Interviewer: The target is Prp, a ribosomal processing cysteine protease from Synergistales, or possibly one domain of it.

Its sequence is: MIEVRISVDKKGPLSVQARGHSGYAPRGKDIVCAAVSTLMHALLLGLRDVLGIQDTVYEIDEEEPRFFILWRESDLEDDRSRAVIDTVLRSLRSIADSYPKYVHIVEVNKK

The starting minibinder, 72 residues long, is: HRLTKAEIAASLLEAGYRKLRRENPGGDEEVVQAAFALFHKALVAAYRESDGDDSEETVRVLDERFEELRRR

The predicted pose of the binder on its target:
């Protein structure tokens, strides 16, 4: 199962981490893993390349696997970066809703 | 010039597709296209759930870009 962990504070989401294998299909045939990975890459590239937000923090471990992305609270206050963040997180929720045995969302509150 | 929501959405779709293709060189085309369709469906659902005035236009742009990309 893939765990998608979203850290939220009073202003909204500040980070997302995808970890683990979905178990939907064998390697190379797992469309659920591929779609989640594609969404995570789209978020990272959307912030860094499309919007030019170069100070986005990220960690990628292909062996675990684990994909972690962290942005600034100020990115939640800009309408374009907020749109990228909200869209990708809602898209991850949509996959989890469609494939609940293989992907689940965990929201963690930060103070 | 600021990018519109539709331009950002199209860029996310294309960036994701390019990454998907790069990670699956010579891979099973049916699997790649199924994963791309799932990615596209998830983005469309997310934009339809937004209450923004331009959400319908953004969904149209996403659908058009999806068809353009998968024909290649």
């Amino acid at each position: 199962m893939i765990e998608v962990r979203i850290s939220v504070d009073k202003k909204g989401p500040l980070s997302v981490q995808a970890r683990g294998h979905s178990g939907y299909a064998p390697r190379g045939k797992d469309i659920v893993c591929a779609a989640v990975s594609t969404l995570m890459h789209a978020l990272l590239l959307g912030l860094r390349d499309v919007l030019g937000i170069q100070d986005t923090v990220y960690e990628i471990d292909e062996e675990e696997p684990r994909f972690f992305i962290l942005w600034r609270e100020s990115d939640l206050e800009d309408d374009r970066s907020r749109a990228v963040i909200d869209t990708v997180l809602r898209s991850l929720r949509s996959i989890a809703d469609s494939y609940p045995k293989y992907v689940h969302i965990v929201e963690v509150n930060k103070k | 010039h600021r990018l519109t929501k539709a331009e950002i959405a199209a860029s996310l779709l294309e960036a994701g597709y390019r990454k998907l293709r790069r990670e699956n060189p010579g891979g099973d085309e049916e699997v790649v296209q199924a994963a791309f369709a799932l990615f596209h469906k998830a983005l469309v659902a997310a934009y339809r759930e937004s209450d923004g005035d331009d959400s319908e236009e953004t969904v149209r742009v996403l659908d058009e870009r999806f068809e353009e990309l998968r024909r290649r």

Where do they meet?

Designer: The binder's first two helices lie against a largely helical surface, formed by target residues from G28 to L51 and from R80 to Y99. All structures and effects here come from a prediction model, and real binding may differ.

Interviewer: Each mutant alters the parent sequence, meaning the best binder so far. Binder K19 touches target H41, and F39 meets target T38, L39 and A42. Would K19Y with F39V be considered affinity-maturing?

Designer: Yes, the pair is predicted to mature affinity, and both are kept. Y19 spreads across target S37, T38 and H41, while V39 fits against target A35, T38 and L39. The ring's broader coverage may help, though neither mutation is tested alone.

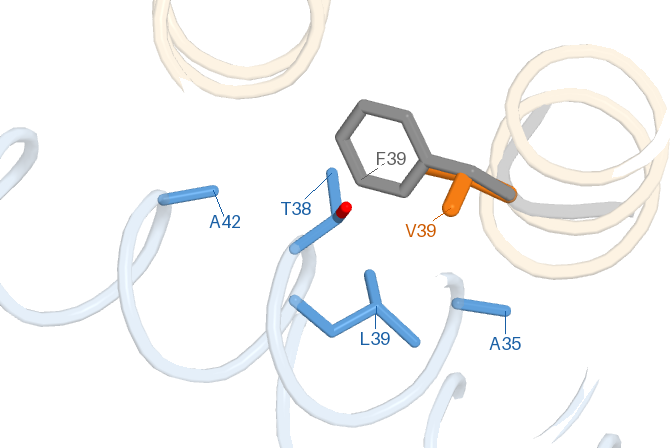
F39V near target A35, T38, L39 and A42, with the old side chain gray, the new one orange and target residues blue. These views use one predicted model apiece and draw its polar contacts as dashes; the description keeps to bonds found in a majority of the models.

Interviewer: Binder A15 touches target L45, while D63 has no steady partner. Good or bad for binding: A15L with D63N?

Designer: Good, by prediction, and both join the parent sequence. L15 still meets target L45, plausibly filling that hydrophobic spot better, while N63 makes no steady contact. Binder L12 also gains target A42 and T87.

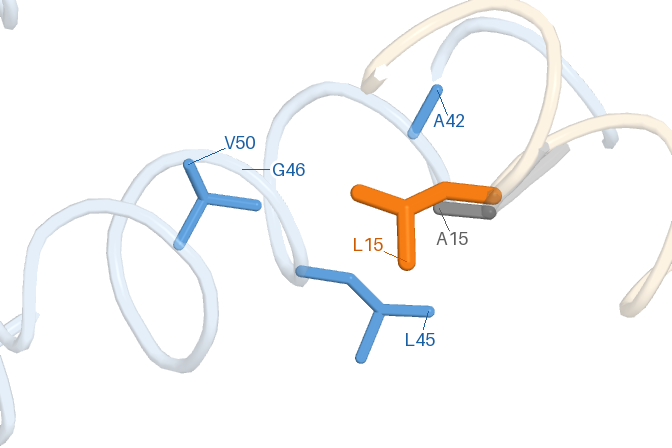
A15L near target A42, L45, G46 and V50.

Interviewer: Binder G16 grazes target T38 and A42, L38 nestles among target I31, V32, A35, I95 and Y99, and A46 meets target R90. Briefly: G16S, L38F, A46W and binding?

Designer: They greatly impair it in the model, which cannot place the binder confidently. All three add bulk, so crowding is possible.

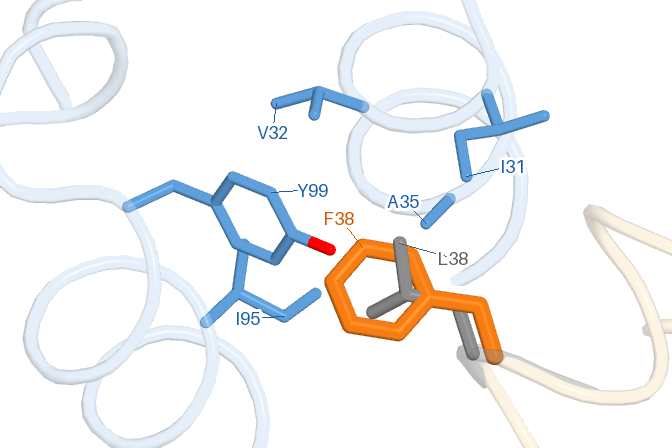
L38F near target I31, V32, A35, I95 and Y99.

Interviewer: Binder S11 brushes target V50, L20 skims target A34 and T38, and L43 touches target L39. Would S11L, L20W and L43F mature affinity?

Designer: No, predicted affinity erodes sharply. W20 rests on target A34 and F43 adds target T87 and S91, but Y19 loses its packing against target S37. The added bulk may unsettle that fit.

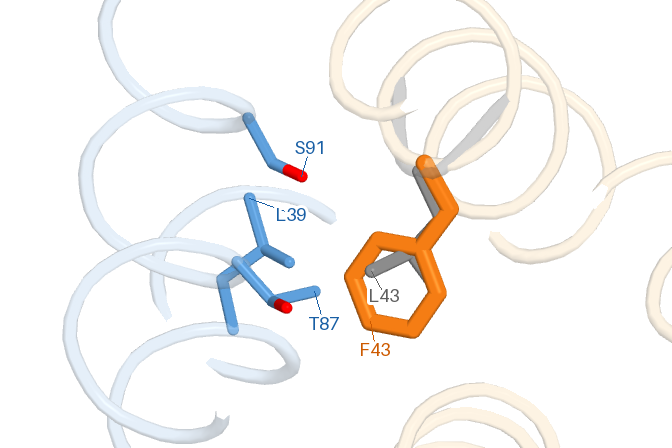
L43F near target L39, T87 and S91.

Interviewer: Binder Y19 covers target S37, T38 and H41, hydrogen-bonding to the serine and histidine, and L43 meets target L39. Good or bad: Y19E with L43A?

Designer: Bad, as modelled. E19 retains only target H41, and A43 leaves target L39. Both probably cover too little surface.

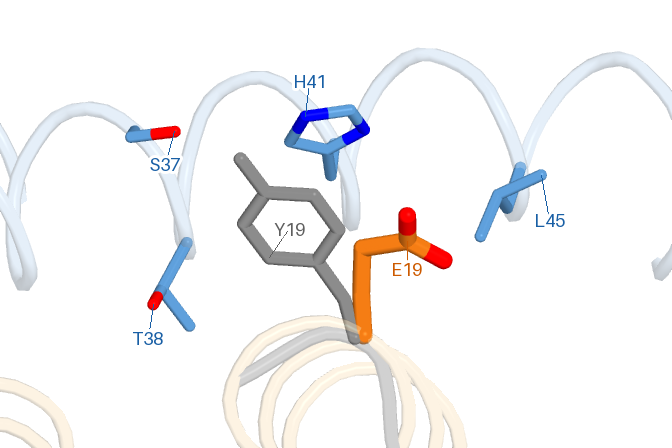
Y19E near target S37, T38, H41 and L45.

Interviewer: Y19K replaces that same tyrosine, and V39S replaces the valine against target A35, T38 and L39. Their effect on binding?

Designer: They are predicted to impair it severely. K19 reaches only target H41, and S39 loses target A35. Removing the ring and putting a hydroxyl in a mostly nonpolar spot may both cost.

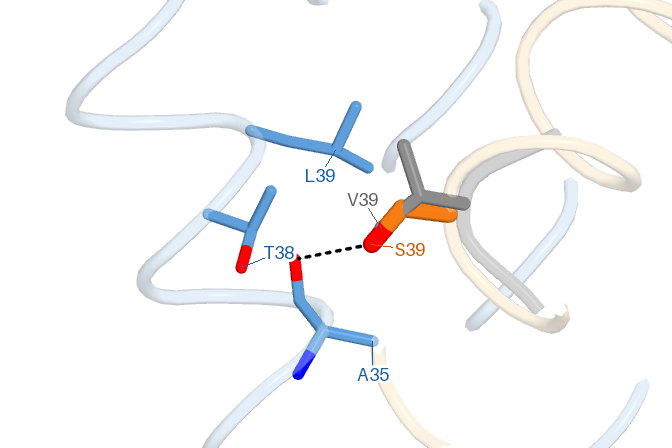
V39S near target A35, T38 and L39.

Interviewer: Binder Y19 hydrogen-bonds to target S37 and H41, and Y47 to target T87. Would Y19F with Y47F be affinity-maturing?

Designer: No, computed affinity erodes. Both rings keep their neighbors but lose their hydrogen bonds. That may contribute, though it doesn't show that either hydroxyl is essential.

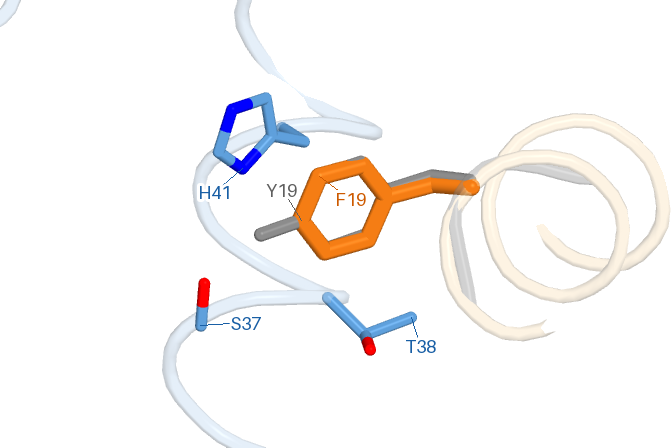
Y19F near target S37, T38 and H41.

Interviewer: Binder S11 grazes target V50, D28 forms a salt bridge with target K29, and A46 touches target R90. Good or bad: S11E, D28R and A46I?

Designer: Very bad, the model says. The salt bridge goes, and although I46 adds target T87 and S91, binder I8 and Y47 lose packing. Charge reversal near a lysine and crowding at binder position 46 are both plausible causes.

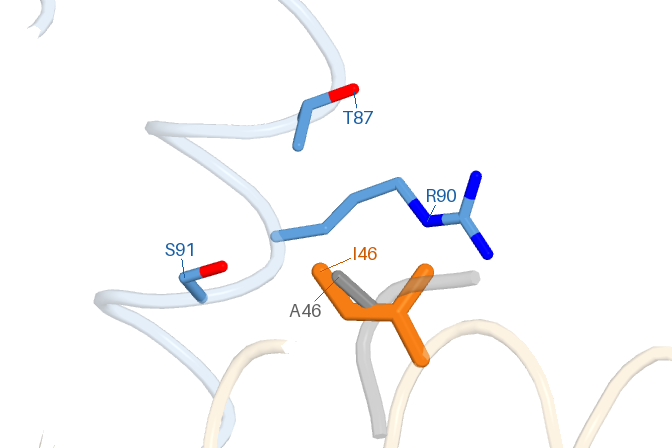
A46I near target T87, R90 and S91.

Interviewer: Take binder S11 beside target V50, Y19 on target S37, T38 and H41, and A46 against target R90. Briefly: S11T, Y19L, A46E and binding?

Designer: A large predicted loss. L19 touches target H41 and L45, abandoning the rest of the ring's patch, and E46 meets target R90 without a salt bridge. Hydrophobicity alone seems insufficient at binder position 19.

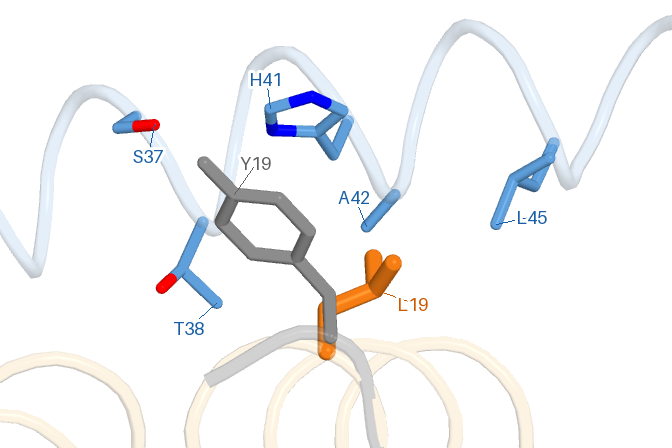
Y19L near target S37, T38, H41 and L45.

Interviewer: Binder R2 pairs with target D78 and leans on target R80, S50 skims target R90, and Y19 covers its usual patch. Would R2E, Y19S and S50E mature affinity?

Designer: No, it is expected to erode. E2 has no steady contact, and E50 gains nothing. S19 hydrogen-bonds to target H41 but seems too short to cover the patch.

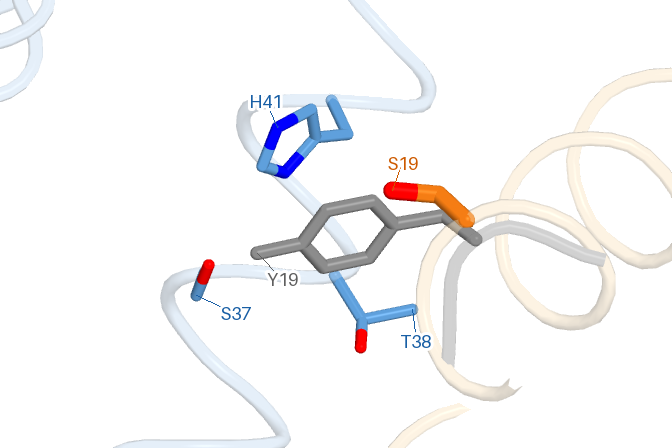
Y19S near target S37, T38 and H41.

Interviewer: Binder L20 lightly touches target A34 and T38, and L43 meets target L39. Good or bad: L20P with L43F?

Designer: Bad, in the prediction. F43 adds target T87 and S91, but binder L12, Y19 and A35 each lose a contact. Proline lacks the backbone hydrogen that a helix uses, so it may distort the first helix.

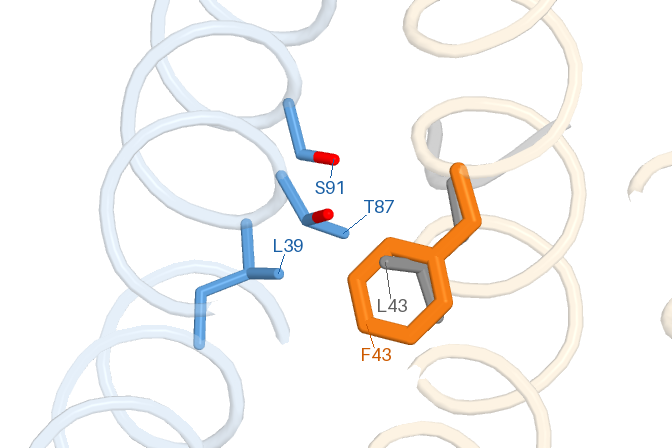
L43F near target L39, T87 and S91.

Interviewer: R2N replaces the arginine at target D78 and R80, and Y19Q the ring over target S37, T38 and H41. What happens to binding?

Designer: Modelled binding is badly impaired. N2 has no steady partner, and Q19 holds only target H41. A hydrogen bond to that histidine apparently cannot make up for the losses.

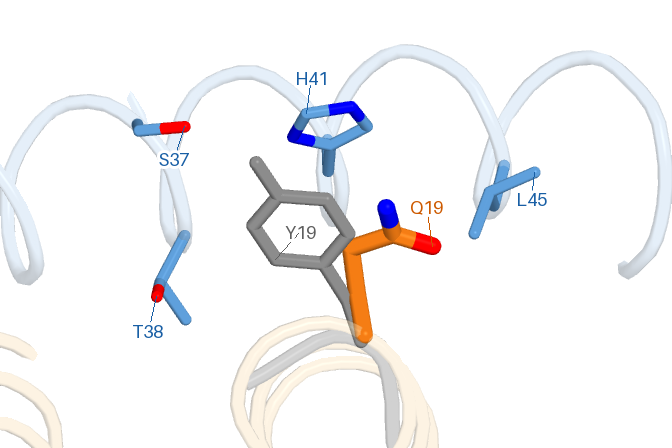
Y19Q near target S37, T38, H41 and L45.

Interviewer: Binder L15 meets target L45. A42 sits against target S91 and I95, with a backbone hydrogen bond to the serine. Would L15I with A42M be affinity-maturing?

Designer: No, predicted affinity erodes. I15 adds target A42 and M42 adds target S94, but binder L12, A34 and L38 lose contacts. The longer methionine may push its neighbors off the surface.

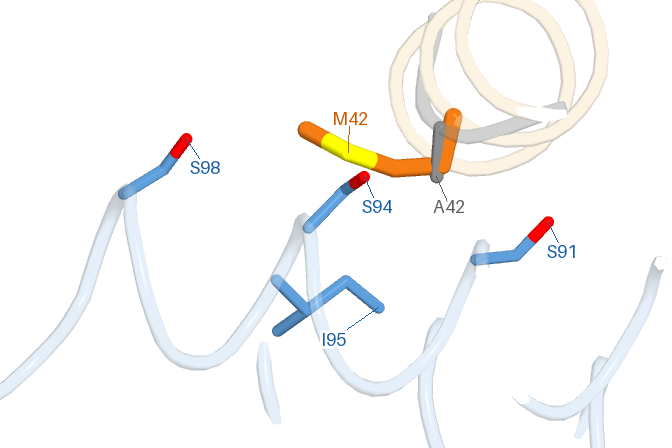
A42M near target S91, S94, I95 and S98.

Interviewer: Binder A35 touches target I31, binder A42 meets target S91 and I95, and Y19 has its patch around target H41. Good or bad: Y19K, A35K and A42V?

Designer: Very bad, as computed, with no reliable placement from which to read contacts. Losing the ring while enlarging two interface alanines may spoil the fit.

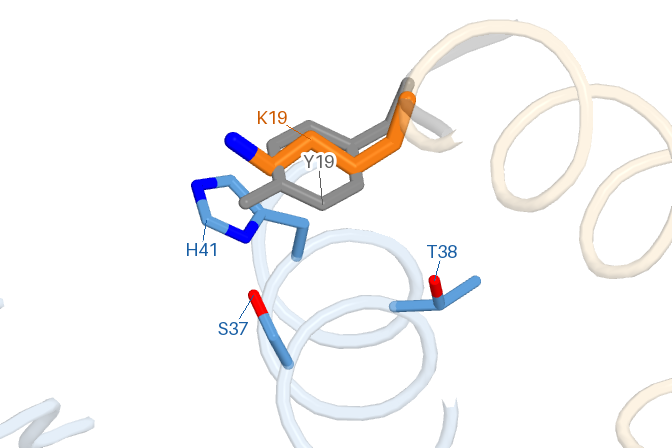
Y19K near target S37, T38 and H41.

Interviewer: Binder S11 grazes target V50, Y47 rests on and hydrogen-bonds to target T87, and S55 has no steady contact. Briefly: S11A, Y47V, S55N and binding?

Designer: They improve predicted binding, and all three enter the parent sequence. A11 still only grazes the target, and V47 and N55 make no steady contact, but binder A46 gains target T87 and S91. The second helix may settle closer, though the mutated residues' own contacts don't explain the gain.

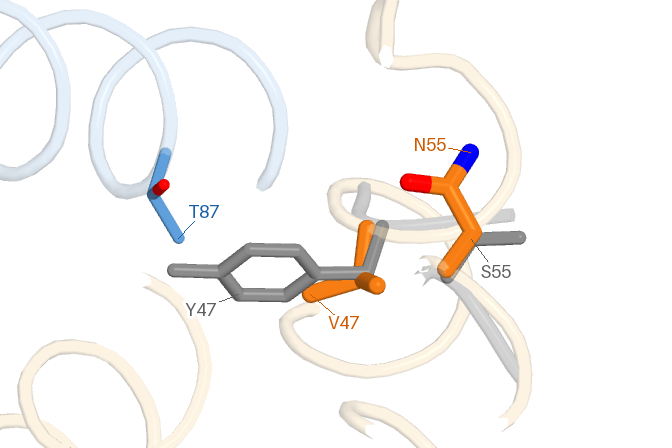
Y47V and S55N, shown with target T87.

Interviewer: Binder E49 just reaches target R90, and V61 has no steady partner. Would E49S with V61A mature affinity?

Designer: No, computed affinity stays about flat, so the parent sequence stands. S49 forms hydrogen bonds with target R90, which may merely replace bonds to water.

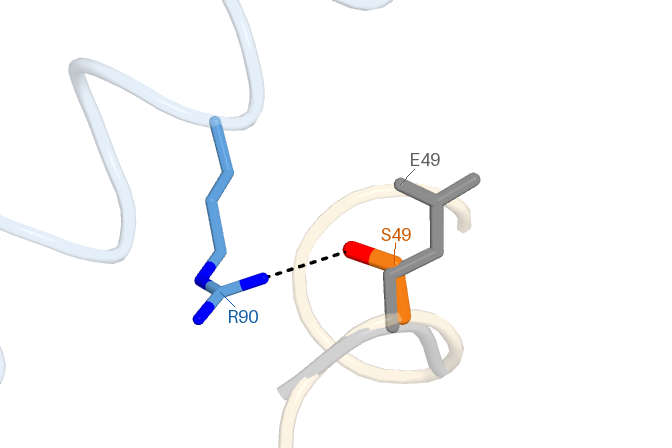
E49S near target R90.

Interviewer: Binder Y19 covers its patch, now hydrogen-bonding only to target S37, and A46 touches target T87, R90 and S91. Good or bad: Y19H with A46E?

Designer: Very bad, by prediction. H19 holds only target H41. E46 forms a salt bridge with target R90, but binder A42 loses its backbone bond to target S91. The charge pair probably cannot repay the poorer fit.

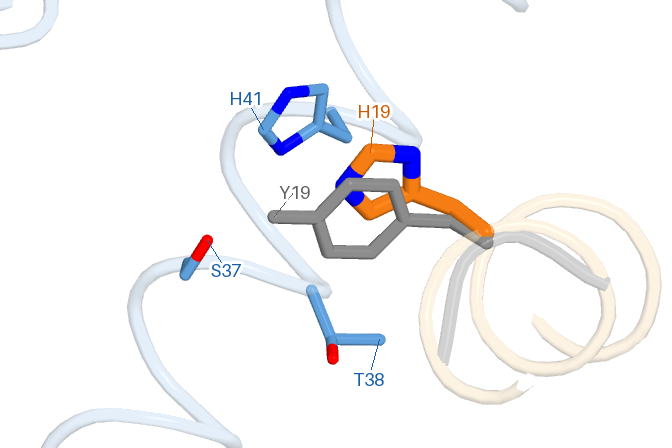
Y19H near target S37, T38 and H41.

Interviewer: Binder L12 lies among target A42, V84, T87 and V88, V31 meets target K29, and L43 meets target L39. Briefly: L12E, V31T, L43F and binding?

Designer: Essentially no predicted effect, and none is kept. E12 gives up target T87 and V88, which F43 picks up, while T31 hydrogen-bonds to the backbone of target G28. Gains and losses may cancel.

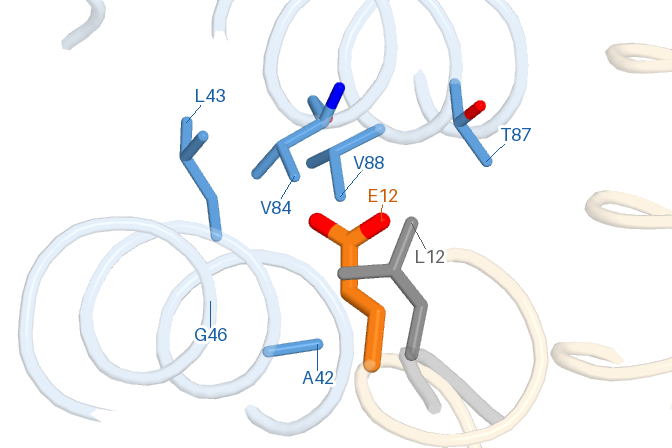
L12E near target A42, V84, T87 and V88.

Interviewer: Binder A11 brushes target V50, and Y19 spans target S37, T38 and H41. Would A11K with Y19F be affinity-maturing?

Designer: No, expected affinity stays roughly flat, and neither is kept. K11 leans on target V50, and F19 covers the tyrosine's patch without a hydrogen bond. The ring seems to matter more than the hydroxyl, unless the lysine masks a loss.

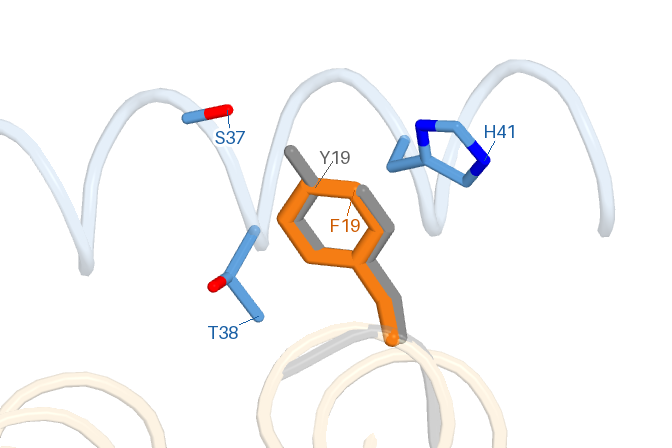
Y19F near target S37, T38 and H41.

Interviewer: Which design comes out best overall?

Designer: The one carrying S11A, A15L, K19Y, F39V, Y47V, S55N and D63N. It is predicted to be far better than the start, with a confidently modelled interface.

Its sequence is: HRLTKAEIAAALLELGYRYLRRENPGGDEEVVQAAFALVHKALVAAVRESDGDDNEETVRVLNERFEELRRR

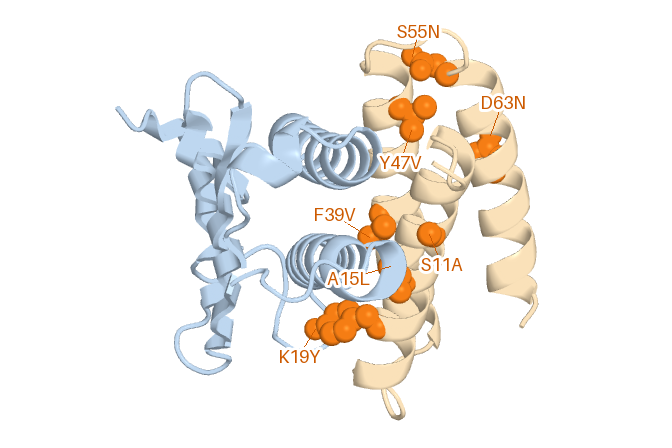
The final complex, with the target pale blue, the binder pale orange and side chains that differ from the start as orange spheres.

Interviewer: So what does this target want from a binder?

Designer: The mutations come in groups, so individual preferences are inferences. On the first helix, the predictions favor tyrosine, or perhaps phenylalanine, at position 19, across target S37, T38 and H41. They also favor aliphatic side chains, with I8 and L12 around target V84 and L15 on target L45, although position 12 tolerates glutamate in one combination.

On the second helix, they favor hydrophobic L38, V39 and L43 over target I31, A35, L39, I95 and Y99, and small alanines at binder positions 35, 42 and 46. Binder D28 supplies an acid for target K29, while position 47 needs no steady contact of its own.

They disfavor losing the six-membered ring at binder position 19, enlarging those alanines, reversing the charge at 28 and putting proline in the first helix. Extra polar bonds to target R90 bring no evident gain, so close fit appears to come first.